An arginine in a loop of the target, a ferredoxin-like protein from Cyanobacteriota, stands out at this binding site, its positive charge flanked by aromatic rings. Nearby lie a loop rich in glycine and cysteine and a hydrophobic patch on the strands. Facing them is a helical minibinder of 93 residues.

Target sequence: MSNITQPSNFPIIDQPSSSRCVRVCQNRTCKKQGAAKVFAAFTALPIPDVTVTASSCLGQCGNGPMVLVLPDMVWYSGVKPHEVSLLIENHLLGGQRVKQMLYYRFHPQK

Starting binder: GEERRLKRIAIEMIAEEIENPKHRRKDVRELRRMSLSQVLADLIIMYRMRGMSPREIYRKIAKRLSPKQRRIFRRLWRRLKREFRREGMNAFQ

Predicted structure:
Amino acid sequence: MSNITQPSNFPIIDQPSSSRCVRVCQNRTCKKQGAAKVFAAFTALPIPDVTVTASSCLGQCGNGPMVLVLPDMVWYSGVKPHEVSLLIENHLLGGQRVKQMLYYRFHPQK
Amino acid sequence: GEERRLKRIAIEMIAEEIENPKHRRKDVRELRRMSLSQVLADLIIMYRMRGMSPREIYRKIAKRLSPKQRRIFRRLWRRLKREFRREGMNAFQ
Repeated sequence: MSNITQPSNFPIIDQPSSSRCVRVCQNRTCKKQGAAKVFAAFTALPIPDVTVTASSCLGQCGNGPMVLVLPDMVWYSGVKPHEVSLLIENHLLGGQRVKQMLYYRFHPQK
Repeated sequence: GEERRLKRIAIEMIAEEIENPKHRRKDVRELRRMSLSQVLADLIIMYRMRGMSPREIYRKIAKRLSPKQRRIFRRLWRRLKREFRREGMNAFQ
């Protein structure tokens, strides 16, 4: 909130069909670390109001598989397939971030 | 060249924010293998996640750069903003 009227913000209002989105990085580095199985685990059952997409996550540096939850802008790193249910249950359905899985560089913890 | 120098500066800025020396060494090693655009994206996201506005981020990075490096940075900044929007990261607008 920087100005009284700020048209420089992009008109973001587009399709609200994407109330929430889970982006699973499928970049080469993440694939070497199991990202295809992570994507499969996220898509195994439909998740209410959540779209799961493959993406090339910007800013990764070998800490994959990387998962980004939008619009919350929450980054998870080193996600294993068996941990996907924890992310679905706690974060996506329960509204609570899974703190031990947060990517430390983008989510510094005290 | 100037792109390598800009990349080195960006990596230094990321490293300054990593308190754990083991993480810092690991991250710096991986960042050196990345492209300049990828390193800048990482730096920008890191600062944004720490509460800096896009304007503050731009200014903070540009302050460390020579005039030639600023021209490169400005071009990449515009490209990265488009990429962030395309990836649904509108919070960086």

All structures and binding effects here are computed estimates, which only experiments could confirm. The arginine is target R105, initially paired with binder D27 and D42. Mutations are always in the binder, and each mutant is compared with the reference, the best design so far.

Problem: What happens when I14R+F92Q makes two hydrophobic residues polar?

Solution: Predicted binding is weaker. In the reference, binder I14 lies against target R105, and binder F92 against target M73. The mutant cannot be placed reliably, so its contacts are unknown. Repulsion between arginines and loss of cover for the methionine are both plausible causes.

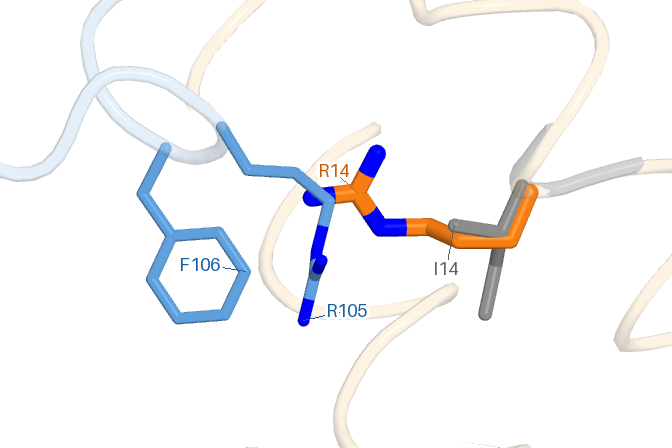
I14R overlaid on the reference pose near target R105 and F106, with the old side chain gray, the new one orange and target residues blue. These views use one predicted model apiece and draw its polar contacts as dashes; some don't hold up in repeat predictions, and the text doesn't count them.

Problem: How does I18W+I45K fare?

Solution: The predicted loss is large, and the mutant's pose is uncertain. Binder I45, in helix 3, ordinarily rests on target W75 and F106, where burying a lysine's charge would probably be costly. Binder loop residue I18 only grazes target R105, but a bulky tryptophan there could also contribute.

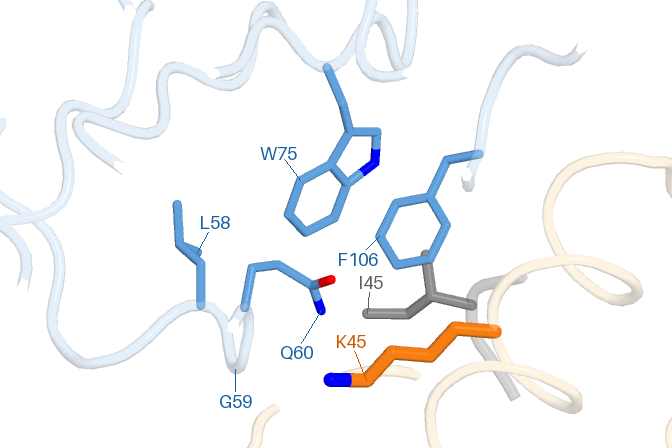
I45K with target L58, G59, Q60, W75 and F106.

Problem: What does D27M+R29K do in helix 2?

Solution: It is predicted to be strongly deleterious. Binder D27 hydrogen-bonds to target Y104 and forms a salt bridge with R105, whereas binder R29 has no lasting partner. No dependable pose emerges, but methionine cannot replace a carboxylate's bonds, making D27M the likelier cause.

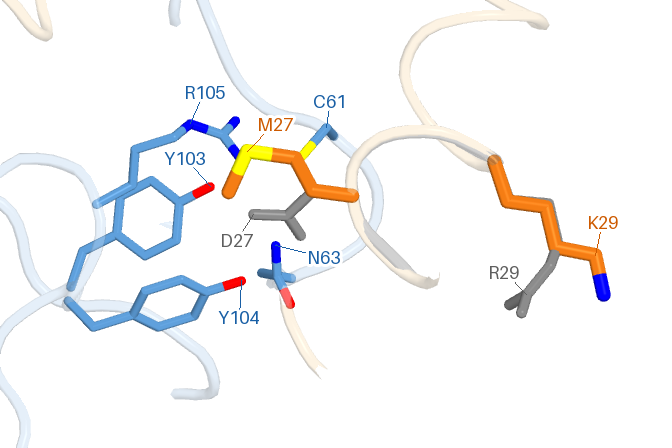
D27M+R29K overlaid on the reference pose, with target N63, Y104 and R105.

Problem: What follows from E30R+N90S, which includes a charge reversal?

Solution: The pair is predicted to be neutral, and the reference stays. Binder E30 lies against target G62; the arginine instead hydrogen-bonds to the backbone of target G59, while nearing the like charge of R105. These effects may cancel. Binder S90 gives up only a faint touch on target I12.

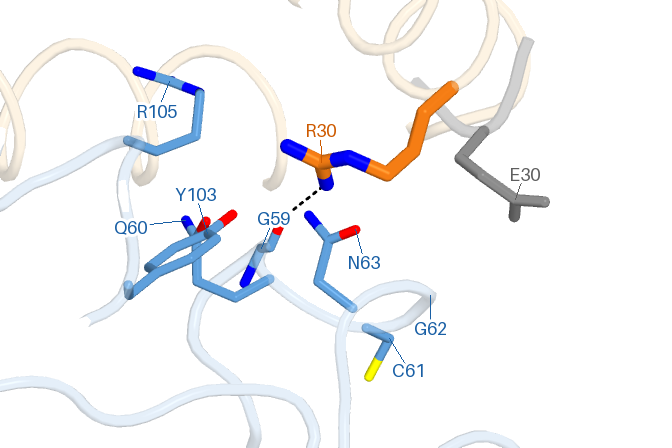
E30R beside target G59 to N63, Y103 and R105.

Problem: How does the interface respond to D42F+E87D?

Solution: There is a predicted loss. Binder F42 leans on target R105 and F106 but lacks the aspartate's salt bridge. The shorter binder D87, in helix 5, loses the salt bridge to target R23, though it meets S56 and L58. The binder shifts, and its new contacts apparently fail to repay the lost charge pairing.

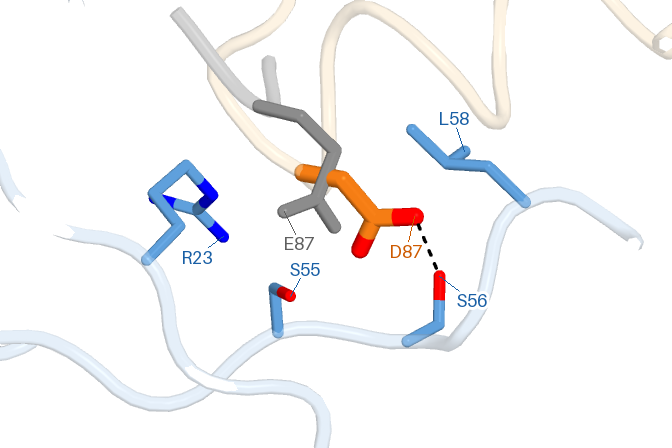
E87D with target R23, S55, S56 and L58.

Problem: Where does I18F+F84H leave the design?

Solution: Predicted binding weakens. Binder F84, in helix 5, covers target L58 in the reference, and the more polar histidine may suit that leucine poorly. Binder position 18 also grows beside target R105, and without a trustworthy pose either explanation remains open.

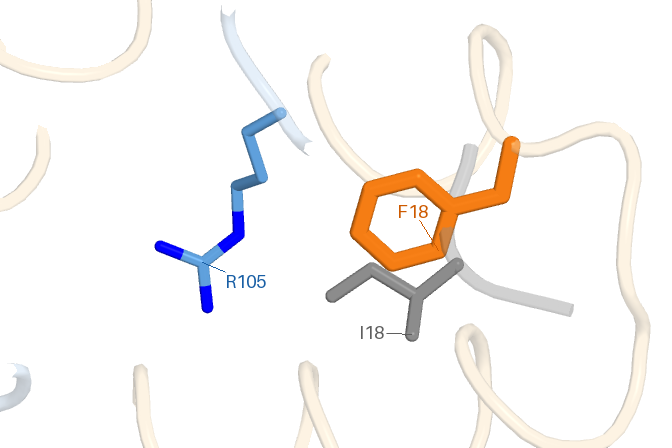
I18F beside target R105.

Problem: What comes of shortening two basic side chains with K26S+R86G?

Solution: A large predicted loss follows, with no reliable placement. Serine may be too short to keep the hydrogen bond from binder K26 to target N63. Binder R86 makes no persistent contact, but glycine could loosen helix 5.

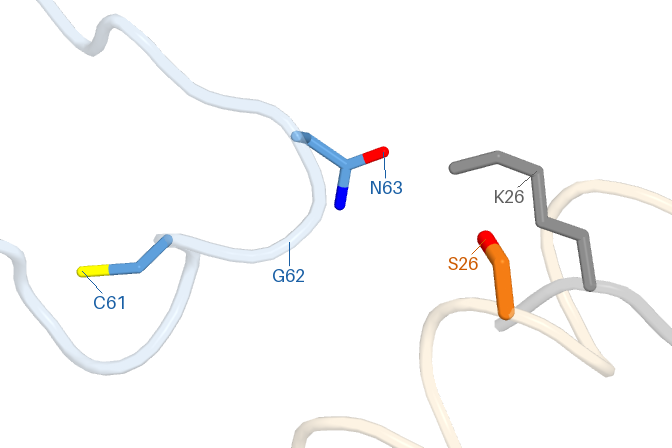
K26S with target C61, G62 and N63.

Problem: What should we expect from Q38E+E83K?

Solution: This is a predicted gain, and the mutant becomes the reference. Both original residues merely brush the target. Now binder E38, in helix 3, rests on target C57, while binder K83, in helix 5, hydrogen-bonds to that cysteine's backbone and lies along target L58. Lysine's amine and hydrocarbon stem seem suited to this loop, though neither mutation is tested alone.

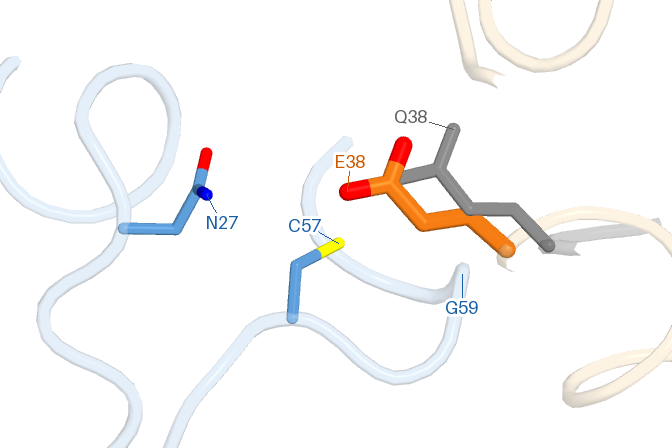
Q38E with target N27, C57 and G59.

Problem: How does K26H+Y58R compare with this reference?

Solution: It is predicted to be beneficial, and both mutations are carried forward. Binder H26 keeps the lysine's hydrogen bonds to target N63 and the G62 backbone. Binder position 58, in helix 4, has no stable target contact before or after. The contacts do not explain the gain.

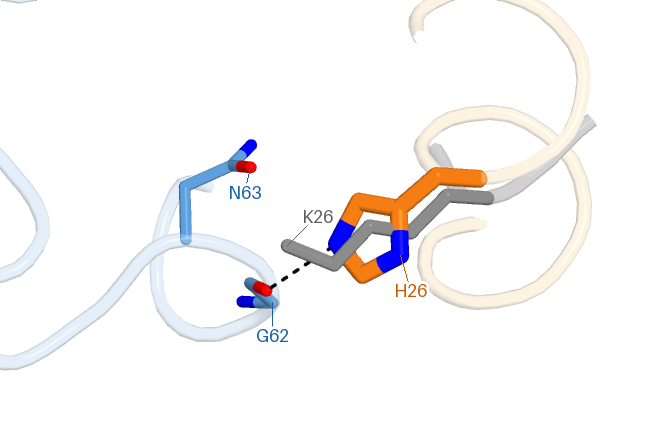
K26H with target G62 and N63.

Problem: What is the effect of removing two acids with E17M+E30N?

Solution: Predicted binding is much weaker. Locally, little explains it: binder position 17 still lacks a steady partner, and binder N30 still touches target G62. Farther away, binder K83 loses its bond to target C57 and binder M89 leaves target M73, suggesting an indirect effect.

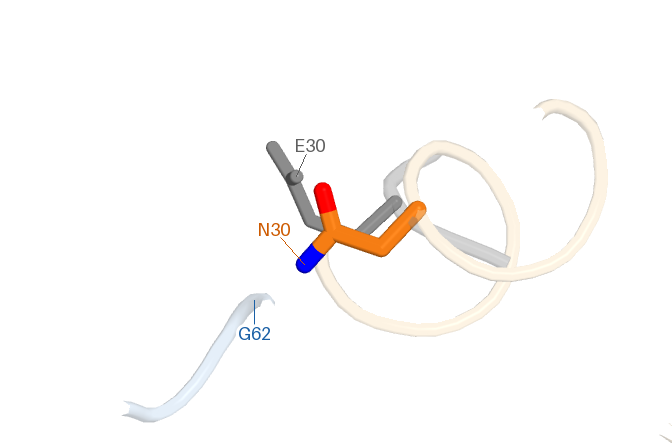
E30N beside target G62.

Problem: What does the target make of M49Q+E87W?

Solution: The mutant suffers a large predicted loss. Binder M49, in helix 3, spans target M73, W75 and F106; glutamine bonds to the M73 backbone but leaves W75. Binder W87 touches target L58 and L68 while giving up the glutamate's bonds to R23 and S56. Each position seems to prefer its original chemistry.

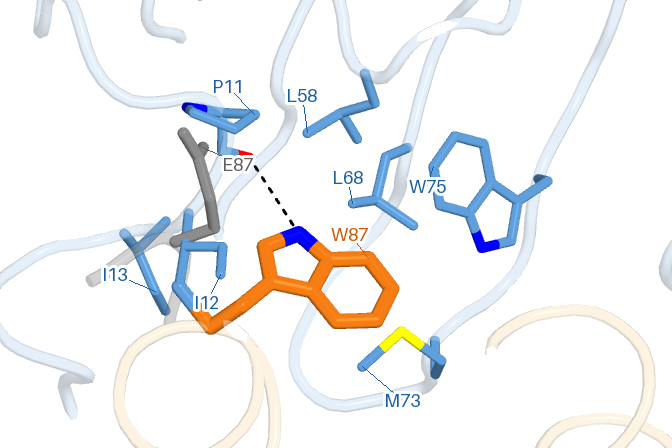
E87W, with the old binder overlaid on the new pose, near target L58, L68, M73 and W75.

Problem: What if two acids become amides, in E38Q+D42N?

Solution: The change is predicted to be strongly deleterious. Binder Q38 loses contact with target C57. Binder N42 hydrogen-bonds to target G59, Q60 and R105 but cannot form a salt bridge, and the pose moves. Charge at position 42 probably matters, although the reversion at 38 may share the blame.

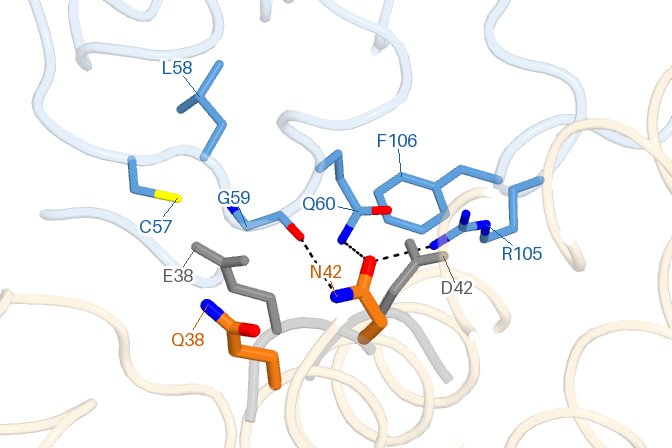
E38Q+D42N with target C57 to Q60, R105 and F106.

Problem: How does D42V+M46A play out in helix 3?

Solution: Predicted binding falls sharply, and the pose is unresolved. Valine cannot reproduce the polar bonds from binder D42 to target Q60 and R105. Alanine probably lacks the reach that lets binder M46 cover target R105 and F106.

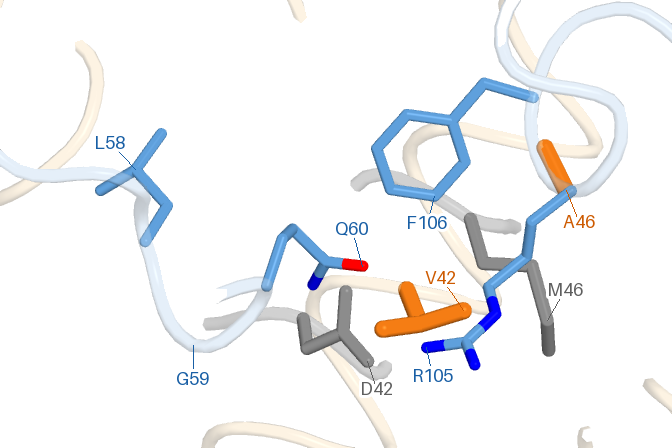
D42V+M46A with target L58 to Q60, R105 and F106.

Problem: And if two methionines are exchanged, as in M46G+M49I?

Solution: The result is a large predicted loss. Binder G46 scarcely reaches target R105 and F106, while binder I49 keeps F106 but trades target M73 and W75 for I12. The binder repositions, perhaps because long, flexible side chains fit this surface better, or because glycine destabilizes the helix.

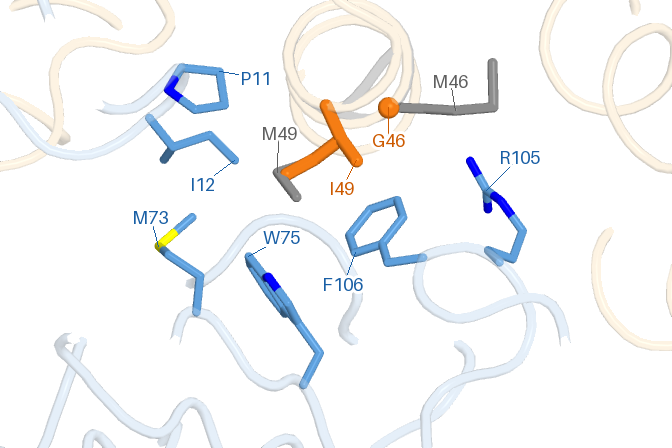
M46G+M49I, with the old binder overlaid on the new pose, near target I12, M73, W75, R105 and F106.

Problem: Which way does D27I+E38Y move the prediction?

Solution: Toward much weaker predicted binding. Binder Y38 extends beyond target C57 to G59, Q60 and C61, adding hydrogen bonds to the loop's backbone. However, binder I27 only leans on target R105, forfeiting the salt bridge and the bonds to N63 and Y104. As with D27M, removing this carboxylate is a likely cause.

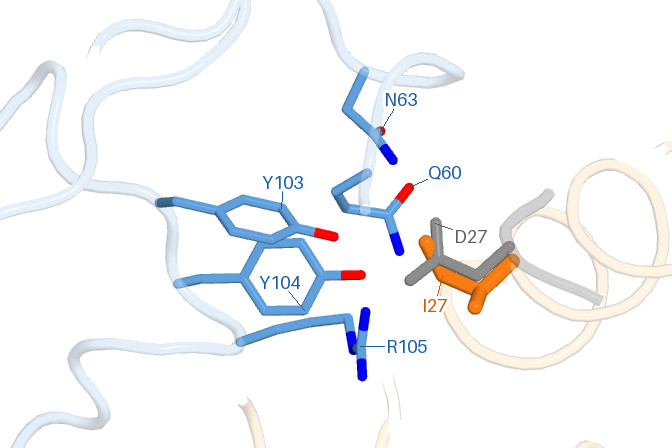
D27I with target Q60, N63, Y103, Y104 and R105.

Problem: What results from I45F+E87R?

Solution: This pair is predicted to be highly deleterious. Binder I45 nestles among target L58, W75 and F106, whereas phenylalanine retains only F106 in a shifted pose. Binder R87 keeps none of the glutamate's contacts with target R23, S56 and L58. Excess bulk and repulsion from R23 could both contribute.

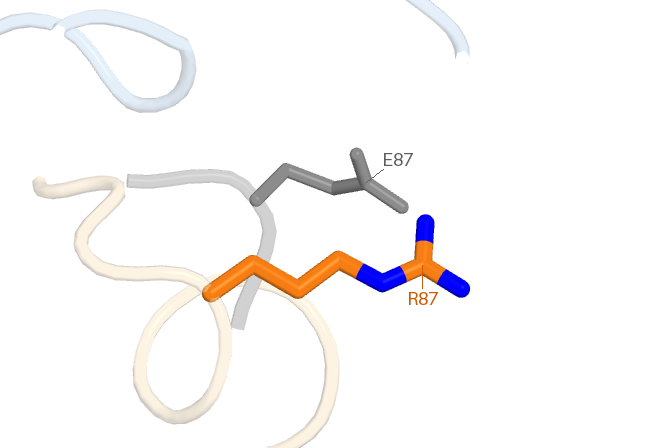
E87R, with the old binder overlaid on the new pose and no target residue drawn.

The best design overall carries K26H+Q38E+Y58R+E83K. Its predicted binding is far stronger than the starting binder's, and its interface is modelled with confidence.

Final binder: GEERRLKRIAIEMIAEEIENPKHRRHDVRELRRMSLSEVLADLIIMYRMRGMSPREIRRKIAKRLSPKQRRIFRRLWRRLKRKFRREGMNAFQ

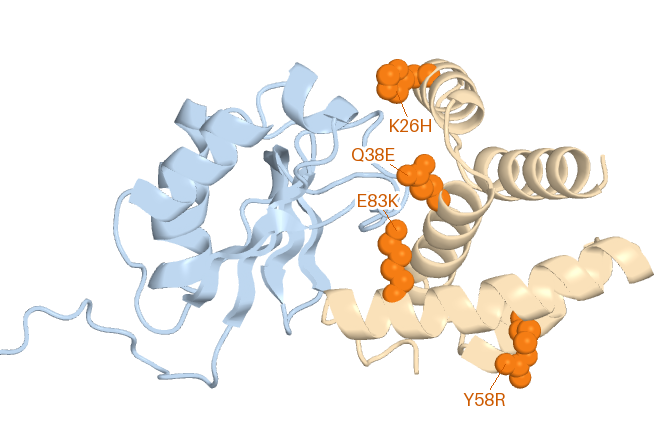
The final complex, with the target pale blue, the binder pale orange and the side chains that differ from the start as orange spheres.

So what does this target want? Because mutations come in pairs, preferences at single positions are inferences. The predictions favor acids facing the target's arginines: binder D27 and D42 at R105, and binder E87 at R23. They favor well-fitted hydrophobic side chains, with binder I45, M46 and M49 over the patch formed by target M73, W75 and F106, and binder F84 on target L58. Along the target loop from C57 to N63, they favor hydrogen bonds from binder H26 and K83, with binder E38 alongside. They argue against neutralizing or reversing the acids that pair with arginine, putting polar groups on the hydrophobic patch, and placing glycine in the contacting helices.